# Mutating a nanobody against an actinomycete heavy metal-binding protein

The target is a heavy metal-binding protein from Actinomycetes, possibly just one domain of it.

Target: MTHVTFSTTGFTCPSCVKKIEKTVGRLAGVDDVAVMFNANKVRVTFDETAQQADTIARTIADLGYPVTATSRPVAV

Starting nanobody: QVQLVESGGGLVRTGGSLRLSCAASGSYFIPYSVKWYRQAPGLQREWIATIRRYGKDDYASSVEGRFTGSRENEETVYLYLNNLEPEDTAVYYCEVFDIEEFRYYWGQGTQVTVSS

Predicted starting complex, target first:
Amino acid sequence: MTHVTFSTTGFTCPSCVKKIEKTVGRLAGVDDVAVMFNANKVRVTFDETAQQADTIARTIADLGYPVTATSRPVAV
Amino acid sequence: QVQLVESGGGLVRTGGSLRLSCAASGSYFIPYSVKWYRQAPGLQREWIATIRRYGKDDYASSVEGRFTGSRENEETVYLYLNNLEPEDTAVYYCEVFDIEEFRYYWGQGTQVTVSS
């Protein structure tokens, strides 16, 4: 499993939390997602053999929340 | 600090059923995926199920079709064990990885014993 933190923008109301969590959490290979609304971050744990950080980042951006940075992946 | 507690184990005959529970200590709900493992005497701990908050649950081939997970409420994750066989005899554990705290939590385990 791999842990990555995405830095985002566009968090304007709390409803984005559930939207991101449901959409990202349902992606293949994703175990968990946590939206850190006040920090403008999204943390994801995923199986790197079934999912890629770039795909997750595009998913977040396509929901309307541009990704400005991606952390180094950490094995978990 | 969060601690996990497994419960619902016991002695059951071949073909029987049990419901295991995984709960956090106190009044906390479990906001993350729960992984179930089991360990039979003399064997390594074996992954058997991942019960996700979002997305599809996954099962090891050895239990698929017989075991089913559920998140019926915010506080407890269940694992329904059906059509039990003597080979299912083990201590069953649940695990959570807290991605905000960057910490693993385990329970003490619950014993399941299947007699012929």

All structures and binding outcomes here are computed, not measured. Numbering is sequential along each chain, not an antibody scheme.

The nanobody's CDR1 sits on the target's acidic D31 and D32: Y32 packs, S33 makes hydrogen bonds, and K35 salt-bridges to D31. In CDR2, R52 also pairs with target D31, while Y54 lies on the helix at E21, K22 and G25. CDR3 covers the target's strands around H3, A34, R43 and V76. Each mutant is compared with the parent, meaning the best design so far.

## F97Y+E100R+E101L

F97 packs on target V76, E100 on A34, and E101 has no steady contact. For this variant, predicted binding strength grows, making it the parent. Y97 adds a hydrogen bond to target H3 and packing on T45, while R100 reaches E21 and M36. The new hydroxyl and salt bridge plausibly both help.

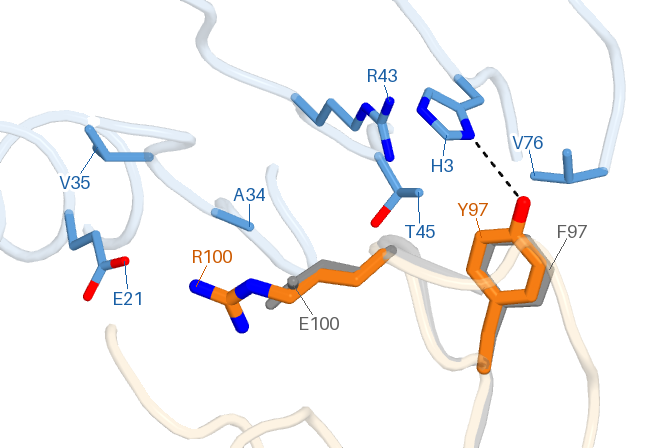
E100R and F97Y near target H3, E21 and R43, with old side chains gray, new ones orange and target residues blue. These views use one predicted model apiece and draw its polar contacts as dashes; the text follows the consensus of the predictions, so the two can differ.

## G55Y+Y97E

G55 grazes target G25 and R26; Y97 bonds to H3. For the binder carrying both mutations, modelled association is strongly disfavored. E97 still hydrogen-bonds but puts negative charge near target D32, a likely repulsion. Y55 packs on R26, and S33 loses its bonds to target D32.

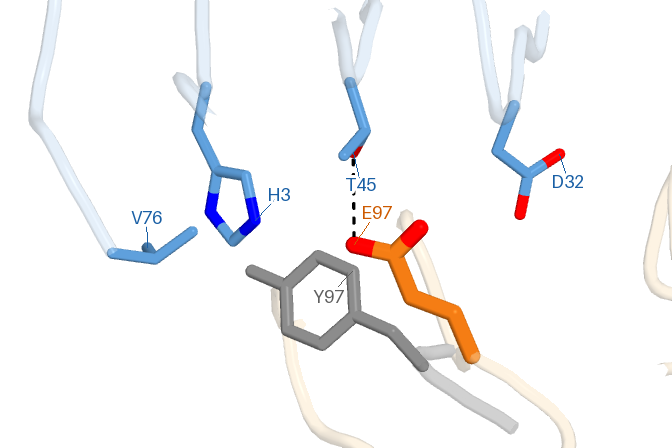
Y97E with target H3, D32, T45 and V76.

## F29I+F102V

F29 has no steady contact, and F102 packs on target H3 and R43. Should both be mutated, recognition is predicted to improve, so this becomes the parent. V102 hardly touches the target, but I99 gains a backbone hydrogen bond to R43. Perhaps less bulk lets CDR3 settle closer.

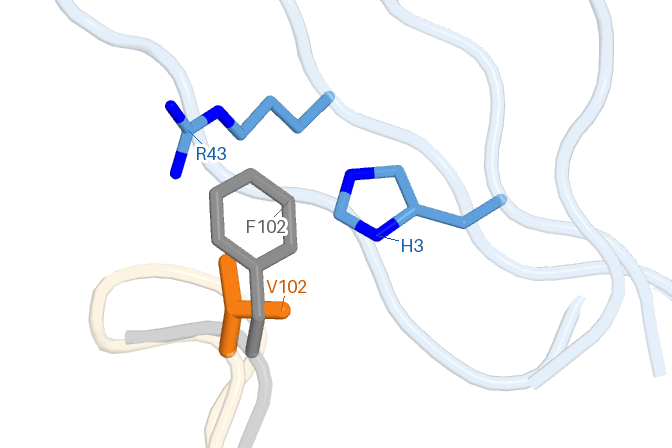
F102V with target H3 and R43.

## Y97V+I99T+Y104N

Y97 contacts target H3, T45 and V76, I99 packs on D32 and R43 through T45, and Y104 brushes V76. Predicted binding strength shrinks. V97 reaches only V76, and T99 trades the backbone bond to R43 for a bond to T45, apparently too little compensation.

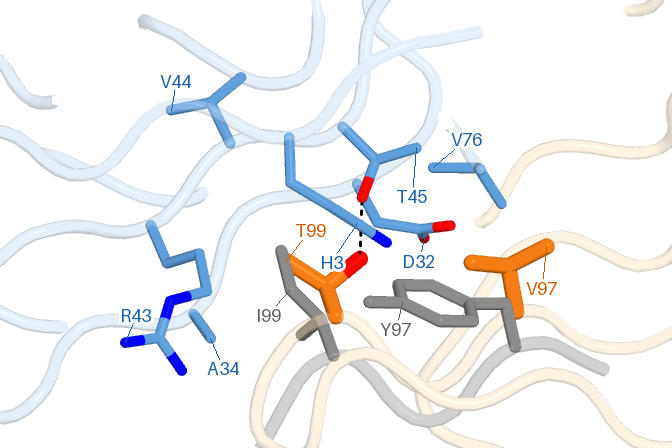
I99T and Y97V near target H3, R43, T45 and V76.

## Y32R+T50I+Y54D+R100M

Y32 packs on target D32, T50 grazes D31, Y54 covers the helix, and R100 pairs with E21. Modelled association falls far behind the parent's. R32 salt-bridges to target D32, but the pose shifts, D54 leaves the helix, M100 cannot pair with E21, and K35 loses D31. Those losses probably outweigh the gain.

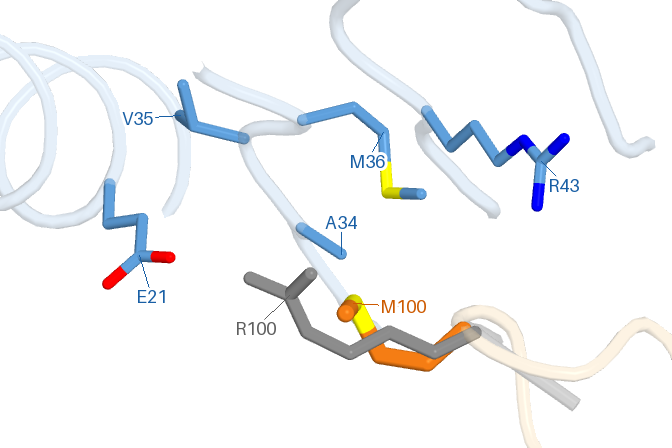
R100M with target E21, A34, V35, M36 and R43.

## I99T+R100N

Both I99 and R100 make backbone bonds to target R43, and R100 also reaches E21, V35 and M36. Recognition is expected to deteriorate sharply. N100 keeps only A34 and R43, and Y97 loses its bond to H3. Shorter side chains seem unable to span this surface.

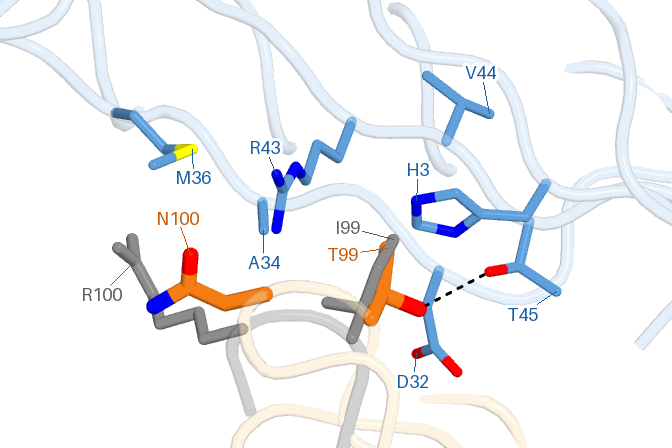
I99T and R100N near target A34, M36, R43 and T45.

## R52K+Y54L+R100H

R52 pairs with target D31, R100 with E21, and Y54 lies on the helix. Computed binding strength drops steeply. Both salt bridges go, and L54 misses K22. The binder's R53 picks up E21, but its D58 comes close to target D31. Lysine's charge alone does not seem to replace arginine's geometry.

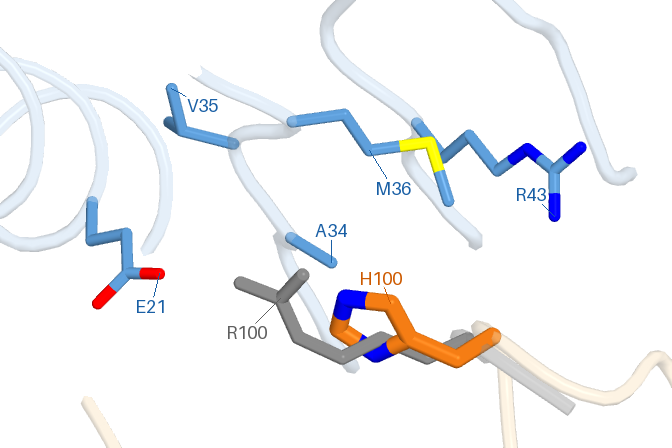
R100H with target E21, A34, V35, M36 and R43.

## P31I+Y54H+V102F+Y104W

Y54 packs on the helix, while P31, V102 and Y104 only skim the target. Predicted association is heavily disfavored, and no reliable pose emerges. Losing the tyrosine or enlarging CDR3 could be responsible, but four simultaneous mutations leave that open.

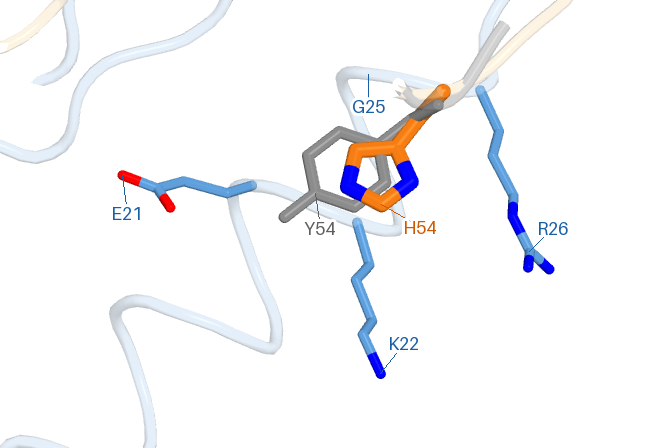
Y54H, placed on the parent's pose, with target E21, K22, G25 and R26.

## Y97F+R100E+V102F

Y97 bonds to target H3, R100 pairs with E21, and V102 sits lightly by H3 and R43. With these starting residues restored, predicted recognition deteriorates greatly. F102 packs more widely, but F97 lacks the hydroxyl and E100 keeps only its backbone bond. Extra packing apparently cannot replace those polar contacts.

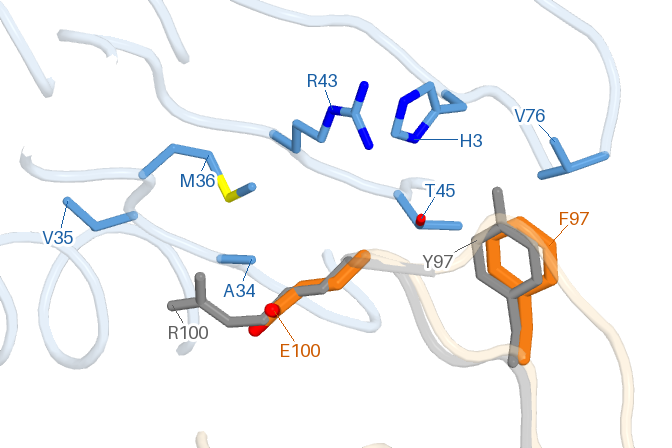
R100E and Y97F near target H3, R43, T45 and V76.

## Y54R+G55D+Y97D

Y54 rests on the helix, G55 bonds backbone to backbone with target G25, and Y97 holds H3. Predicted binding strength collapses, with no dependable pose. R54 might be repelled by target K22 and R26, and D97 by D32.

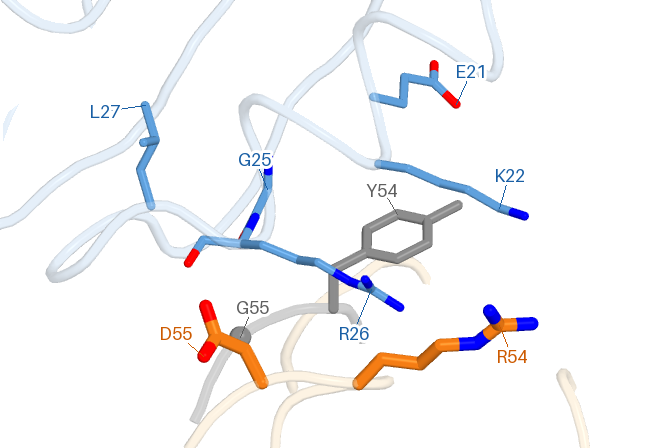
Y54R and G55D, placed on the parent's pose, with target E21, K22, G25 and R26.

## I30Y+P31I+K56P+Y104H

I30 and K56 have no steady contacts; P31 brushes target D32, and Y104 brushes V76. Modelled association is favored over the parent, and all four mutations carry forward. Y54 gains packing on target V33, while S33 loses its bonds to D32. The new residues hardly touch the target, so contacts don't explain the gain; loop shape might.

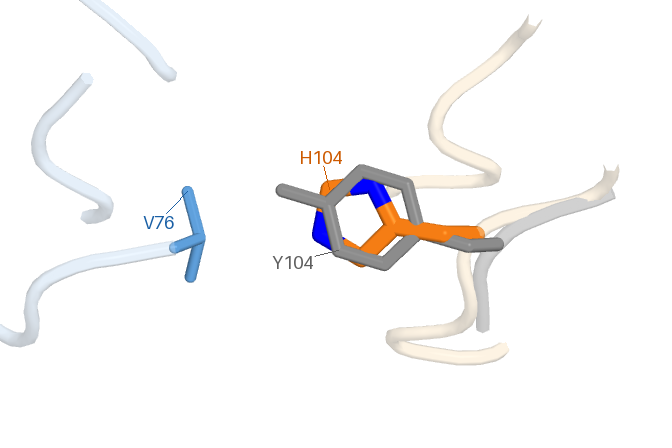
Y104H with target V76.

## R53S+G55Q+Y97H

R53 grazes target E21, G55 bonds to G25, and Y97 to H3. Recognition is expected to worsen greatly, and the pose becomes uncertain. A side chain at 55 may crowd the helix, though the other two mutations could also contribute.

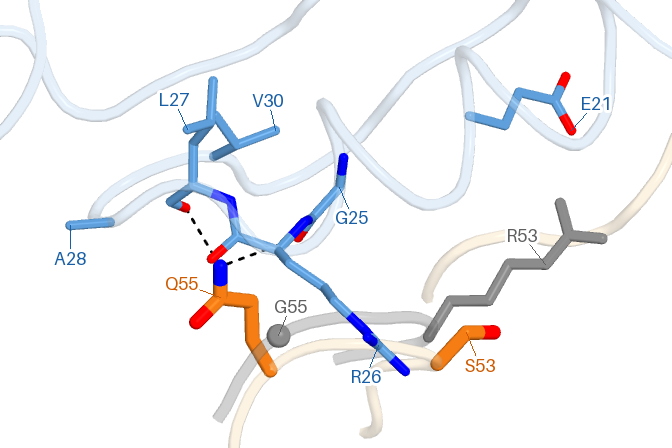
G55Q and R53S near target E21, G25, R26 and V30.

## S33W+G55Y+I99Y

S33 bonds to the backbone of target D31, G55 to G25, and I99 nestles among D32, V33 and R43 through T45. Computed binding strength plummets, leaving no trustworthy pose. Three large rings at close contacts probably do not fit.

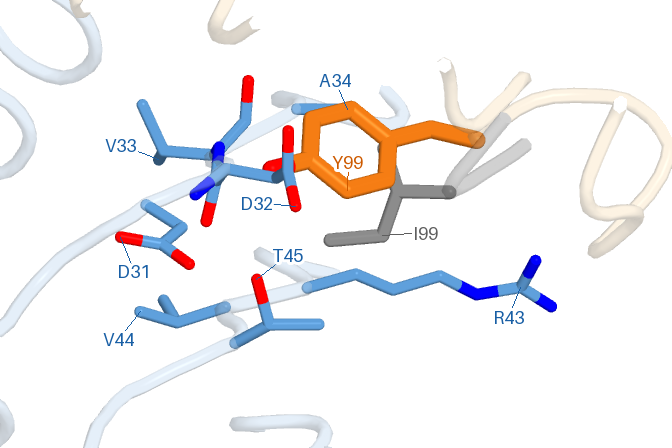
I99Y, placed on the parent's pose, near target D32, V33, R43 and T45.

## Y97F+R100E+V102F on the newer parent

Y97 still bonds to target H3, R100 pairs with E21, and V102 makes little contact. Predicted association is disfavored, though less severely than before. The H3 bond and E21 salt bridge disappear again, and renewed packing by F102 does not appear to make up for them.

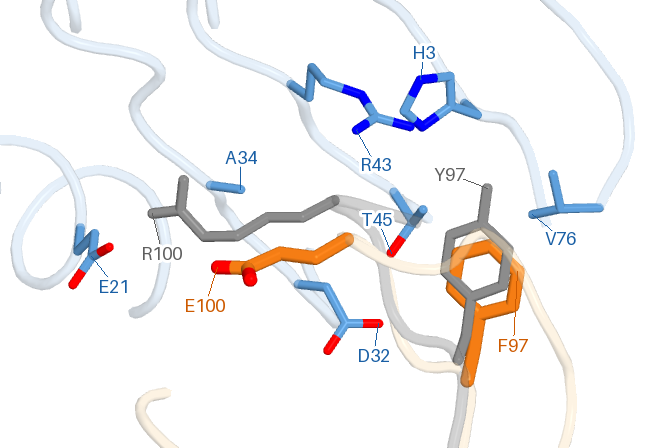
Y97F and R100E near target H3, E21, R43 and V76.

## T50Y+R100I

T50 skims target D31, and R100 spans E21 to M36. Should both change, modelled recognition deteriorates badly. Y50 packs on target M1 and bonds to D31, but K35 loses its salt bridge there, suggesting competition. I100 gives up E21, V35 and M36.

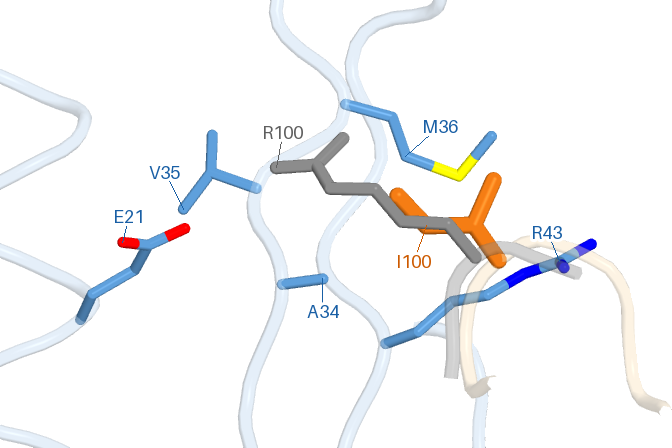
R100I with target E21, A34, V35, M36 and R43.

## Y54L+I99L+R100L+V102A

Y54 covers the helix and target V33, I99 lies on the strands, R100 pairs with E21, and V102 grazes H3 and R43. Predicted binding strength shrinks drastically. L99 packs broadly but loses the backbone bond to R43, L54 misses K22, and L100 drops E21. Although R53 takes over E21, aliphatic packing seems a poor substitute.

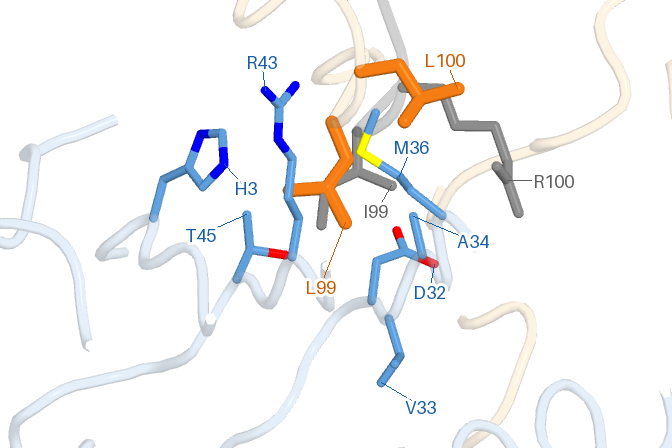
I99L and R100L near target H3, A34, M36 and R43.

## T50H+R52Y+Y97S+R100F

T50 grazes target D31, R52 pairs with it, Y97 holds H3, and R100 pairs with E21. Computed association is far weaker than the parent's, with no credible pose. Removing two arginines from acidic partners is a likely cause.

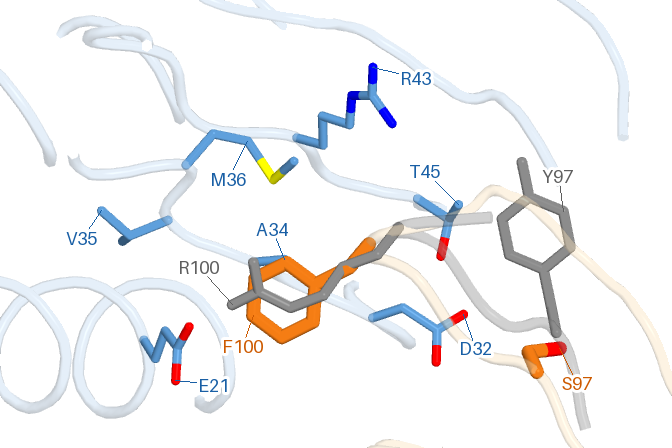
R100F and Y97S, placed on the parent's pose, near target E21, D32, R43 and T45.

## S33A+K35M

S33 bonds to the backbone of target D31, and K35 pairs with its side chain. Predicted recognition deteriorates severely, and no pose is convincing. The replacements are similar in size but lack the hydroxyl and charge, suggesting that D31 needs polar partners.

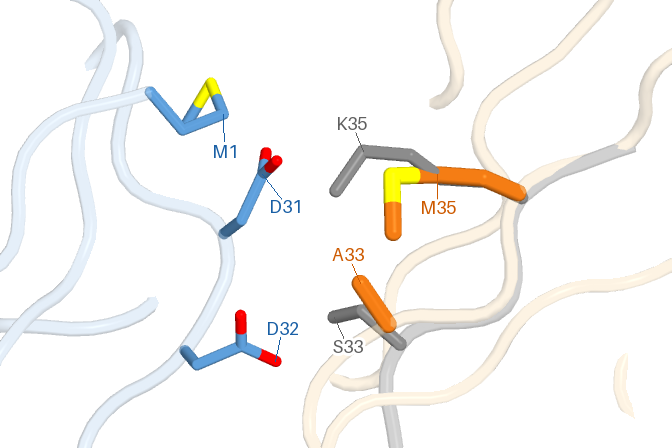
S33A and K35M, placed on the parent's pose, with target M1, D31 and D32.

## Y54F+G55T

Y54 packs on target E21, K22, G25 and V33, and G55 bonds to G25. Expected binding strength falls sharply. Both new residues touch R26, F54 leaves E21 and V33, and the G25 bond goes, as does R52's bond to target V30. The missing hydroxyl or threonine's branching may displace CDR2.

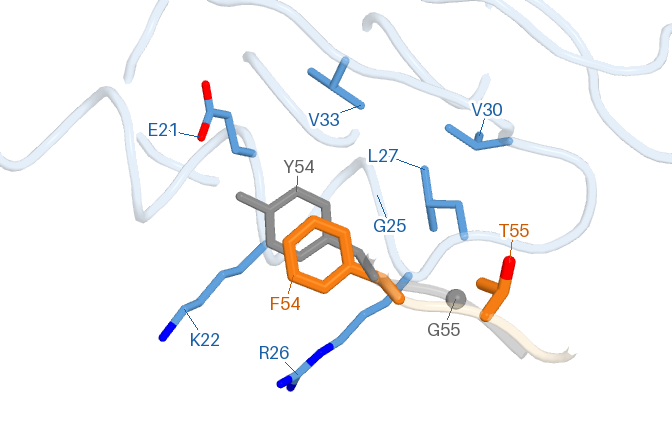
Y54F and G55T near target E21, G25, R26 and V33.

## The best design and what this target wants

The best design carries F29I+I30Y+P31I+K56P+F97Y+E100R+E101L+F102V+Y104H. It is predicted to bind far better than the start, with a confidently modelled interface.

Final sequence: QVQLVESGGGLVRTGGSLRLSCAASGSYIYIYSVKWYRQAPGLQREWIATIRRYGPDDYASSVEGRFTGSRENEETVYLYLNNLEPEDTAVYYCEVYDIRLVRHYWGQGTQVTVSS

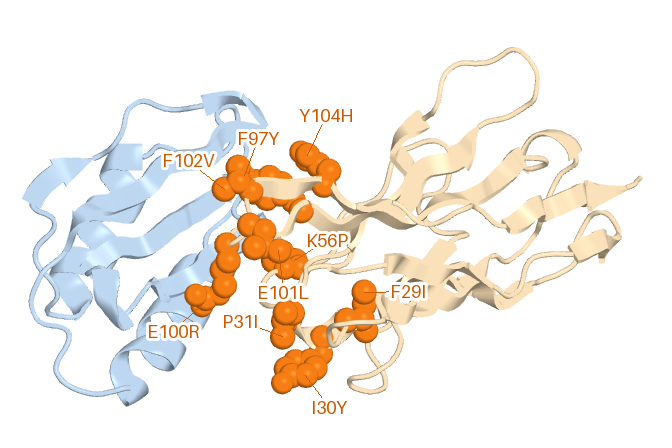
The final complex, with the target pale blue, the binder pale orange and side chains that differ from the start as orange spheres.

Every mutant combines mutations, so preferences at single positions are inferences. The predictions favor positive side chains facing the target's acids: K35 and R52 at D31, supported by the S33 hydroxyl, and R100 reaching E21 while packing on A34 and M36.

Against the target's helix, they favor tyrosine at binder position 54 and glycine at 55, whose backbone bonds to G25. On the strands, they favor Y97, which offers a ring to T45 and V76 and a hydrogen bond to H3, and I99, which packs closely and makes a backbone bond to R43. A small valine appears sufficient at 102.

The predictions argue against acids at binder positions 54, 97 and 100, any of the tested side chains at 55, added bulk at 33, 50 and 99, and trading salt bridges for hydrophobic packing. The binder's more tolerant positions appear to be 29 to 31, 56, 101 and 104, at the edge of the interface or outside it.